# Side-chain substitutions in a nanobody designed against YhcF

The target is YhcF, a GntR-family DNA-binding transcriptional regulator from Actinomycetota.

Target sequence: MLLRLDDRDTAPLHEKIAAGLRRALAAGDLGVGERLPSARELGSSLGVNMHTVLRAYAQLADEGLVSMRRGRGVTVLAAGPDRAELHHRIRALVDEARRLGIEHEELVVMIEEAR

Starting nanobody (numbered sequentially along the chain, as is the target): QVQLVESGGGLVQPGGSLRLSCAASGSISNTYLQGWYRQAPGKQRELVAHIIRNGRIKYADSVKGRFTISRDNAKNTVYLQMNSLKPEDTAVYYCNEQTLDEVIRGPLRGRVYGSWGQGTQVTVSS

Modelled complex:
């Protein structure tokens, strides 16, 4: 097993997959209206249970990045790439705040004040 | 910036064995998948075997039962033990390592991303 420099990266696997998909959407790897791989296909590629992938897809759907339709697959929404970029920037902001020792509640106040 | 260096290739008679090694260095902390691919003359590069971070392994059907992938995490080295070699195993063998993001991106674009070694020649001939 390869050692990780940041061993506090303990996020559930479905959240790591969702984060990777967010980054891929932000990078333009899929365009509006394009279909993501089936959960079975992606699960096979990742060596994980397809239910883990479905949870990641559901998370992206809850965030408005993709549409999940029963029997029709998962597709990128019209605002999906732009939202994926916004989510990426928000994650970077949260990570920077963490590095500076700014607690979550303080960060929220800072964001409110920037309005 | 993961650098990969393969070794262990060579000429071997049919039925023989070889052990390939792939030493990794650089920014290796994010490696999710480690694998071997091969490319025979006139053919496309194909998966031989891979191992993911949780230890799950996949083999190409053509090598199951003859090849074994393993790794030594302390040495950042992945091995491919090749037994019962056949002339059709003749190819350049490439080591590949991918981050989680690269494994996710591959199916989206129909590509195999990640870092590649320069390849090592395996020739199975009498």
């Amino acid at each position: 097993m390869l050692l990780r420099l940041d061993d506090r990266d303990t996020a559930p696997l479905h959240e790591k997959i969702a984060a990777g998909l967010r980054r891929a959407l932000a990078a333009g790897d899929l365009g509006v209206g394009e279909r993501l791989p089936s959960a079975r296909e992606l699960g096979s590629s990742l060596g994980v249970n397809m239910h883990t992938v479905l949870r990641a897809y559901a998370q992206l759907a809850d965030e408005g990045l993709v549409s999940m339709r029963r029997g029709r697959g998962v597709t990128v929404l019209a605002a999906g790439p732009d939202r994926a970029e916004l989510h990426h920037r928000i994650r970077a902001l949260v990570d920077e705040a963490r590095r500076l020792g700014i607690e979550h509640e303080e960060l929220v106040v800072m964001i409110e004040e920037a309005r | 910036q993961v650098q990969l260096v393969e070794s262990g290739g060579g000429l071997v008679q049919p039925g023989g064995s070889l052990r390939l090694s792939c030493a990794a260095s650089g920014s290796i902390s994010n490696t999710y998948l480690q694998g071997w691919y091969r490319q025979a003359p006139g053919k496309q590069r194909e998966l031989v075997a891979h191992i993911i971070r949780n230890g799950r392994i996949k083999y190409a059907d053509s090598v199951k039962g003859r090849f074994t992938i393993s790794r030594d995490n302390a040495k950042n080295t992945v091995y491919l033990q090749m037994n019962s070699l056949k002339p059709e195993d003749t190819a350049v063998y490439y080591c590949n390592e991918q981050t989680l993001d690269e494994v996710i991106r591959g199916p989206l674009r129909g590509r195999v991303y990640g870092s590649w070694g320069q390849g090592t020649q395996v020739t199975v001939s009498s």

All structures here are modeled, and the effects on binding are computed estimates that have not been tested experimentally.

## Round 1: Y32Q

Binder Tyr32, in CDR1, rests against target Leu46 and hydrogen-bonds to its backbone. The binder carrying Y32Q is predicted to underperform the starting design by a wide margin.

The variant has no reliable docked position, so its contacts cannot be read. Glutamine can form hydrogen bonds but has no broad ring to lay against a leucine, and this may be what is missing. Tyr32 stays.

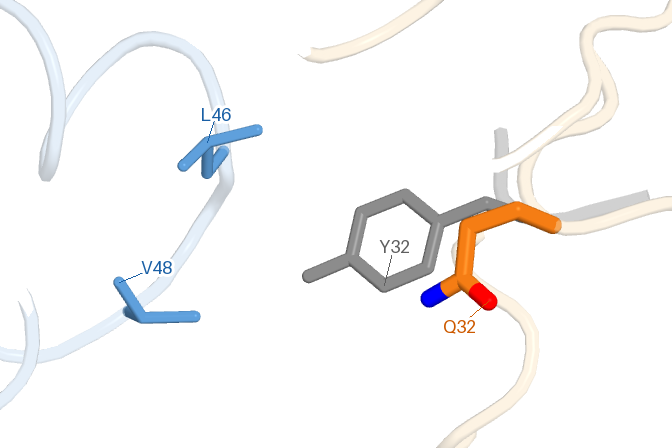
Y32Q beside target Leu46 and Val48, with the old side chain in gray, the new one in orange and target residues in blue. In every panel, a dashed line is a polar contact in that particular model; the description keeps to bonds found in a majority of the models.

## Round 2: Y32K

Lysine now replaces the same tyrosine next to target Leu46. Once Y32K is introduced, the nanobody is expected to become a much weaker binder.

Again, no trustworthy complex emerges. A flexible chain ending in a charge is probably a poor substitute for a rigid ring on this hydrophobic surface, and the substitution is dropped.

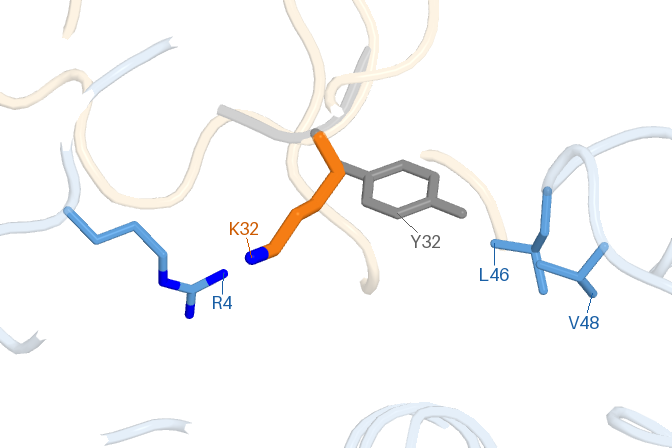
Y32K, laid onto the earlier design's pose, with target Arg4, Leu46 and Val48.

## Round 3: D101A

Binder Asp101, in CDR3, forms a salt bridge with Arg23 on a target helix. Incorporating D101A is predicted to reduce affinity.

The nanobody docks differently, with Ala101 only grazing target Pro37. A methyl group cannot pair with arginine, and the change in docking suggests that the salt bridge helps orient the binder. Asp101 is retained.

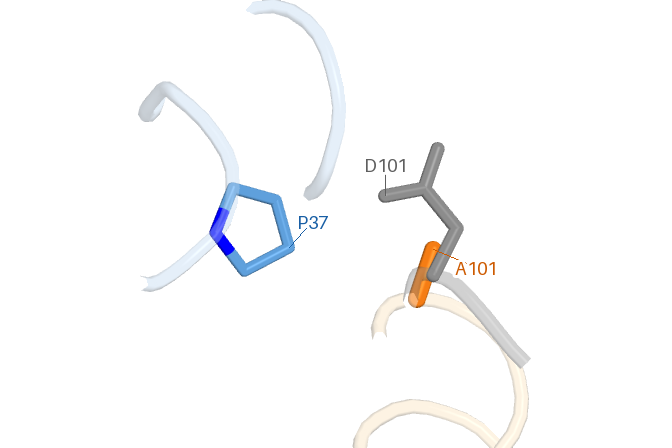
D101A near target Pro37, with the old binder laid onto the new pose.

## Round 4: Y32R

Arginine takes the place of binder Tyr32, whose partner is target Leu46. The Y32R variant falls far short of the best design so far in predicted binding.

Its placement on the target is uncertain. Arginine has a flat end group and can donate hydrogen bonds, but that group is charged and strongly hydrated, so it likely cannot stand in for an aromatic ring. The starting design remains the best design so far.

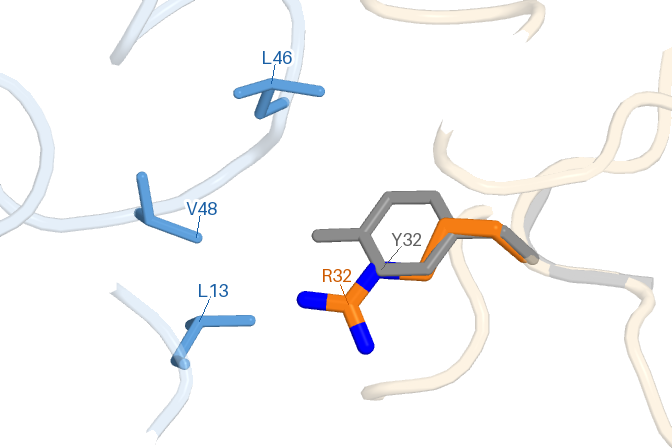
Y32R with target Leu13, Leu46 and Val48.

## Round 5: S29Y

Binder Ser29, in CDR1, brushes Leu3, Arg4 and Leu5 near the target's N-terminus. With S29Y introduced, the modeled nanobody is neither a tighter nor a weaker binder.

Tyr29 finds no consistent partner, although binder Arg56 gains a hydrogen bond to the backbone of target Gly47. The position appears to lie at the margin of the interface, where a larger side chain is tolerated but adds little. S29Y is not carried forward.

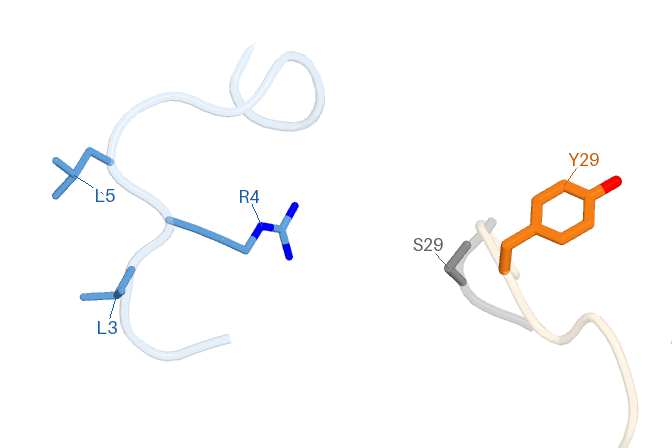
S29Y with target Leu3, Arg4 and Leu5.

## Round 6: V103Q

Binder Val103, in CDR3, sits against Ser45 and Leu46 at the end of a target helix. Incorporating V103Q is expected to reduce affinity sharply.

The variant cannot be placed on the target with confidence. Valine is compact and nonpolar, whereas glutamine is longer and has an amide that needs hydrogen-bond partners. Either its length or its polarity could spoil the fit, and Val103 stays.

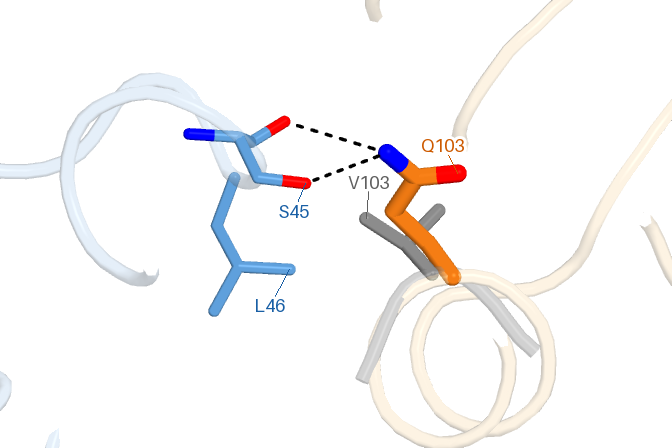
V103Q with target Ser45 and Leu46.

## Round 7: I52F

Binder Ile52, in CDR2, contacts Gly47 in the loop just beyond that target helix. The binder carrying I52F is predicted to outperform the best design so far by a wide margin.

Phe52 keeps the contact with Gly47 and extends it to target Ser45 and Leu46. Glycine has no side chain to shield its backbone, so it leaves a surface on which a flat ring can lie. The wider coverage probably explains the gain. I52F is carried forward, and this variant becomes the best design so far.

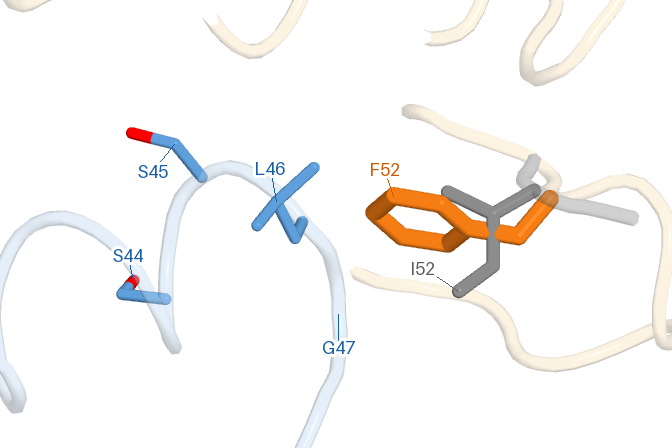
I52F with target Ser44, Ser45, Leu46 and Gly47.

## Round 8: K58N

Binder Lys58, in CDR2, hydrogen-bonds to target Ser44. Once K58N is introduced, predicted binding is about as tight as before.

The shorter asparagine makes no lasting contact with the target, so the hydrogen bond appears dispensable. Such bonds are often worth little when water can satisfy both partners instead. With nothing gained, Lys58 is kept.

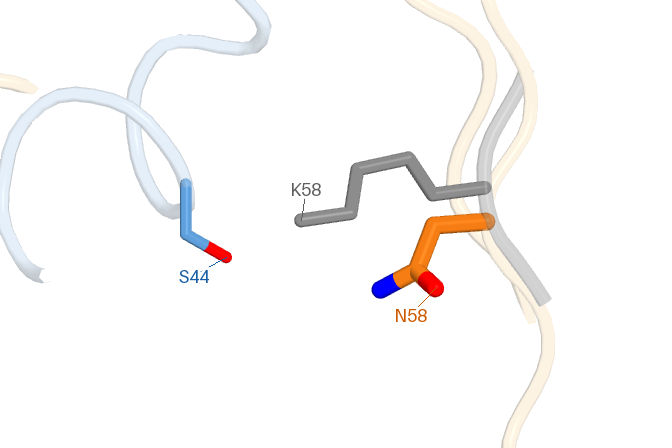
K58N with target Ser44.

## Round 9: Y32Q

Glutamine at binder position 32 returns, now alongside Phe52, and replaces a tyrosine that still both touches target Leu46 and bonds to its backbone. Incorporating Y32Q is predicted to reduce affinity greatly.

This time the contacts can be read. Gln32 preserves the backbone hydrogen bond but loses the packing against Leu46, so the bond alone seems insufficient. Together with the lysine and arginine variants, this points to the ring as the important feature. Tyr32 stays.

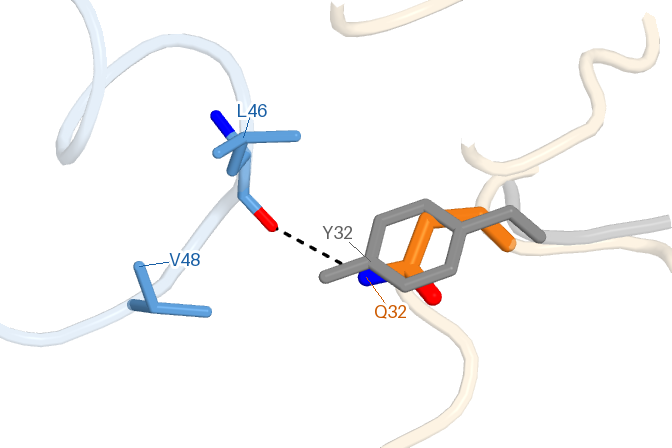
Y32Q in the Phe52 design, with target Leu46 and Val48.

## Round 10: L108S

Binder Leu108, in CDR3, nestles against Leu30 and Pro37, both in loop regions of the target. The L108S variant does far worse than the best design so far in modeled binding.

Ser108 has no stable contact, and the nanobody adopts a different pose. Serine is small and polar, so it is poorly suited to covering leucine and proline. Leu108 likely anchors this end of CDR3, and it is retained.

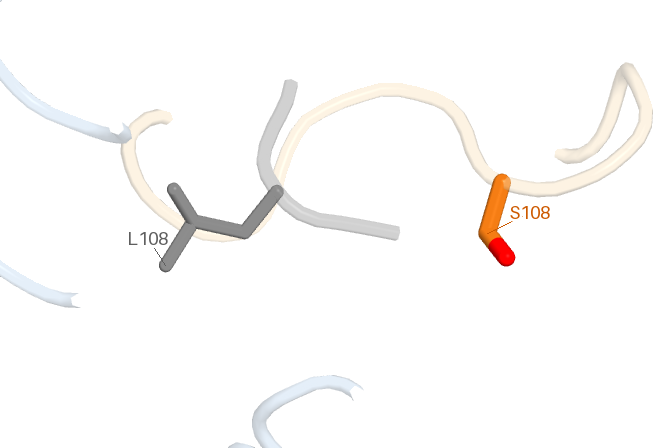
Close-up of L108S, with the old binder laid onto the new pose.

## Round 11: L33A

Binder Leu33, in CDR1, makes only glancing contact with target Ser45. Once L33A is introduced, the nanobody is predicted to become a far weaker binder.

Ala33 has no regular partner, and the pose shifts. Contacts disappear elsewhere: binder Arg56 with target Gly47, binder Leu100 with target Lys16, and binder Ile104 with target Ile17. The lost touch on Ser45 hardly explains so much, and Leu33 may instead support the binding loops from within. A residue can thus matter while making little direct contact. L33A is dropped.

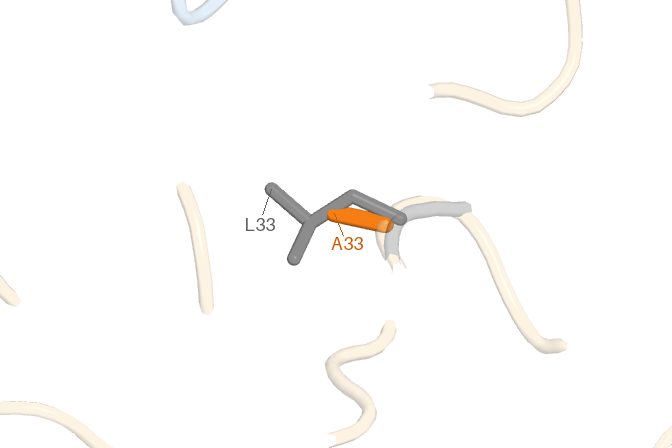
Close-up of L33A, with the old binder laid onto the new pose.

## Round 12: D101G

Glycine replaces binder Asp101, the salt-bridge partner of target Arg23. Incorporating D101G is expected to lower affinity severely.

The pose shifts, and the Gly101 backbone hydrogen-bonds to target Ser45. Binder Ile104, Arg105 and Leu108 lose their packing against target Leu46, Asp29 and Pro37, respectively. As with alanine, removing the charge seems to release an anchor, and glycine's flexibility may loosen CDR3 further. Asp101 stays.

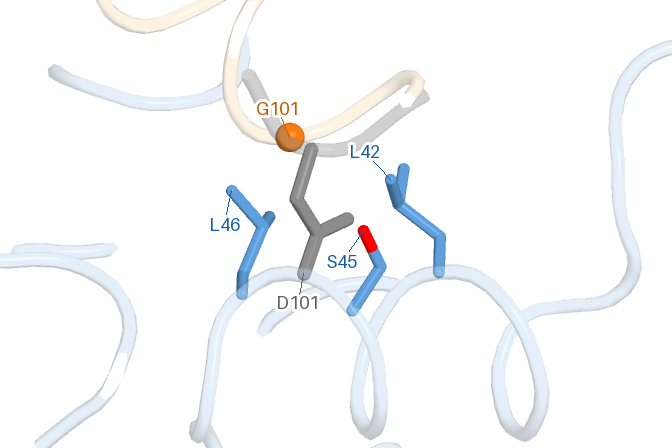
D101G with target Leu42, Ser45 and Leu46, the old binder laid onto the new pose.

## Round 13: I104L

Binder Ile104, in CDR3, fits among Ile17, Gly20, Leu21 and Leu46, a nonpolar patch on the target's helices. The binder carrying I104L is predicted to underperform the best design so far.

Leu104 still meets Ile17, Gly20 and Leu46, but trades Leu21 for Leu42. Leucine and isoleucine have the same size and similar hydrophobicity, yet branch at different carbons. The patch therefore appears sensitive to shape, and Ile104 is retained.

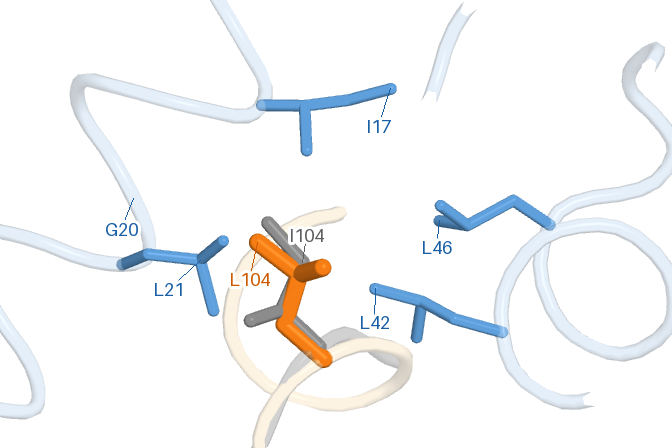
I104L with target Ile17, Gly20, Leu21, Leu42 and Leu46.

## Round 14: R105Q

Binder Arg105, in CDR3, lies against Asp29 in a target loop and forms a salt bridge with it. With R105Q introduced, the nanobody becomes a much weaker binder in the predictions.

Gln105 only skims target Ala24 and Asp29. Being neutral and shorter, glutamine gives up both the ion pair and the close packing, which probably accounts for the loss. The substitution is not kept.

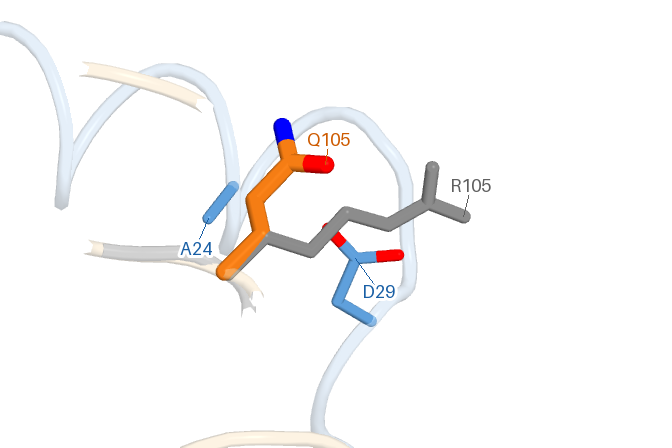
R105Q with target Ala24 and Asp29.

## Round 15: F52R

Binder Phe52 covers target Ser45, Leu46 and Gly47. Incorporating F52R is predicted to cause a large drop in affinity.

No dependable binding mode is found. This stretch of the target has no acidic side chain to compensate for burying a positive charge. Comparing isoleucine, phenylalanine and arginine suggests that the position needs a broad nonpolar face, and that size alone is not enough. Phe52 stays.

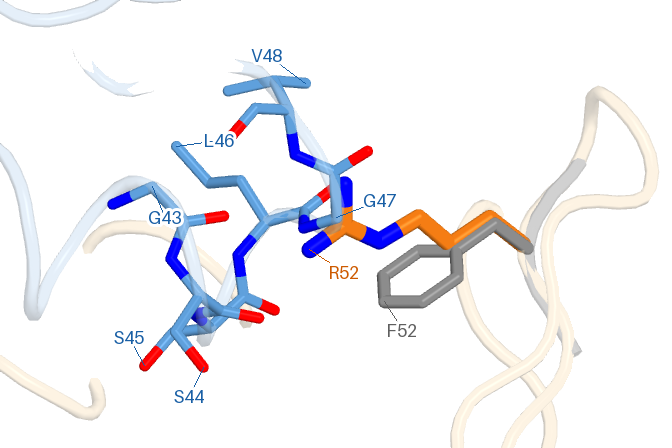
F52R, laid onto the earlier design's pose, with target Gly43 through Val48.

## Round 16: R109L

Binder Arg109, in CDR3, also rests against target Asp29 and forms a salt bridge with it. The R109L variant roughly matches the best design so far in predicted binding.

Leu109 keeps the packing but not the salt bridge. Meanwhile, binder Pro107 gains contact with target Leu42, and binder Leu108 with target Leu21. These gains may offset the loss, or Arg105 may already supply the charge that Asp29 needs. Either way, arginines sharing a partner need not matter equally. R109L is not carried forward.

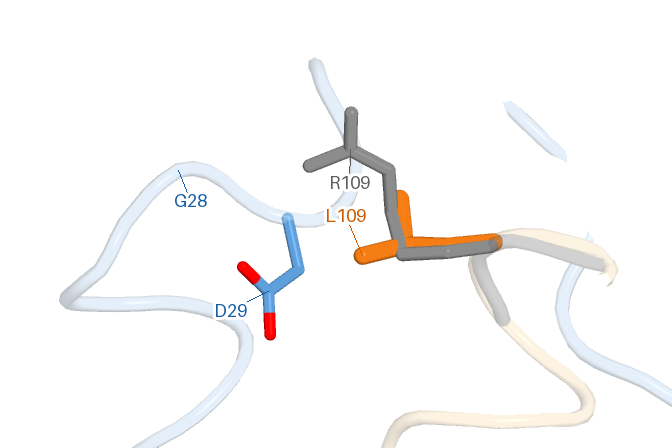
R109L with target Gly28 and Asp29.

## Round 17: P107V

Binder Pro107, in CDR3, sits against target Pro37. Once P107V is introduced, the nanobody is expected to become a tighter binder.

Val107 keeps Pro37 and also reaches Leu42 on the nearby target helix. Its branched nonpolar side chain probably fills this space better, though removing proline's backbone constraint could also contribute. P107V is carried forward, making I52F/P107V the best design so far.

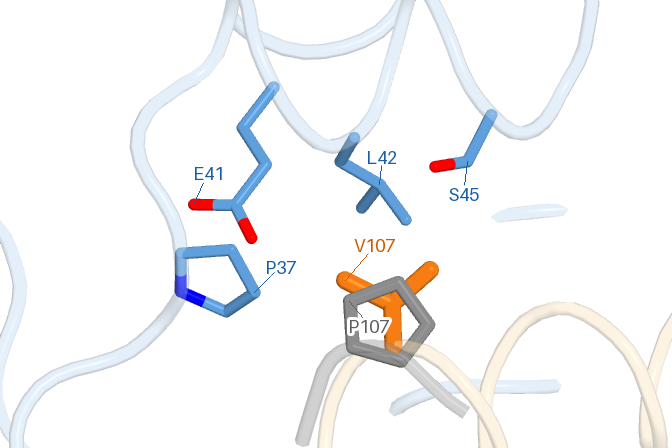
P107V with target Pro37, Glu41, Leu42 and Ser45.

## Round 18: D101S

Serine replaces binder Asp101, which still pairs with target Arg23. Incorporating D101S is predicted to reduce affinity.

The nanobody docks in another way, with Ser101 hydrogen-bonded to target Glu41. Alanine, glycine and serine all lack the negative charge and all alter the pose, which supports the inference that the bridge to Arg23 positions CDR3. Asp101 is retained.

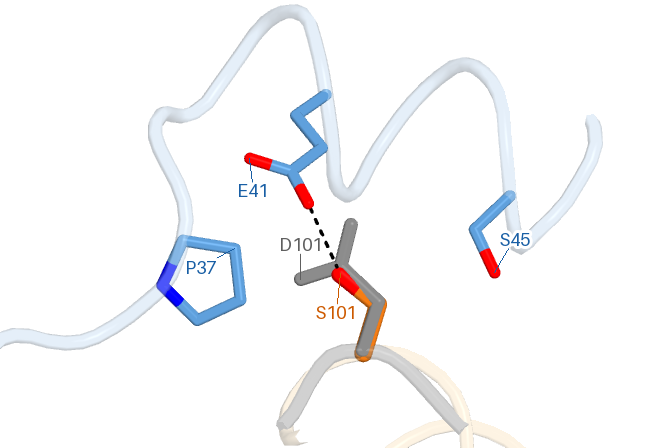
D101S with target Pro37, Glu41 and Ser45, the old binder laid onto the new pose.

## The resulting design and what the target favors

The best design overall is I52F/P107V. It has a confidently modeled interface and is predicted to bind far better than the starting nanobody.

Final sequence: QVQLVESGGGLVQPGGSLRLSCAASGSISNTYLQGWYRQAPGKQRELVAHIFRNGRIKYADSVKGRFTISRDNAKNTVYLQMNSLKPEDTAVYYCNEQTLDEVIRGVLRGRVYGSWGQGTQVTVSS

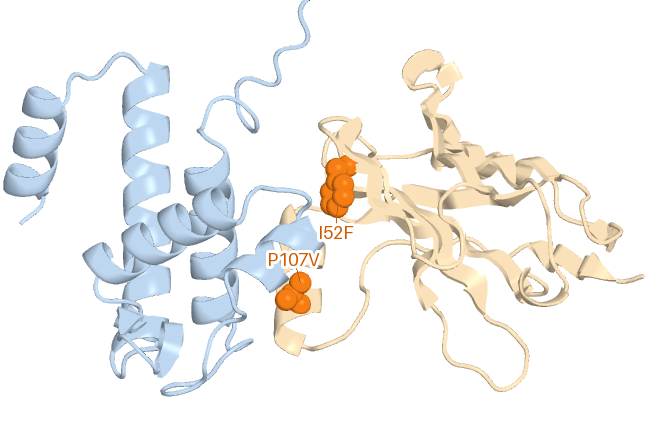
The final complex, with the target in pale blue, the binder in pale orange and the substituted side chains Phe52 and Val107 as orange spheres.

The predictions favor close, largely nonpolar coverage of target Ser45, Leu46 and Gly47. On the binder, this means tyrosine at position 32, phenylalanine at 52 and a compact hydrophobic residue such as valine at 103. In the rest of CDR3, they favor isoleucine at 104 against target Gly20 and Leu21, valine at 107 against Pro37 and Leu42, and leucine at 108 against Leu30 and Pro37. Binder Leu33 is also worth keeping, possibly as internal support.

The charges that matter in the models are a negative one at binder position 101, facing target Arg23, and a positive one at 105, facing target Asp29. Binder positions 29, 58 and 109 tolerate the substitutions tried there, without benefit.

The predictions argue against neutralizing Asp101 or Arg105, shrinking Leu33, or replacing the residues at 32, 52, 103 and 108 with flexible or small polar ones, even when a hydrogen bond survives. The favored changes enlarge an existing nonpolar contact while leaving these anchors in place.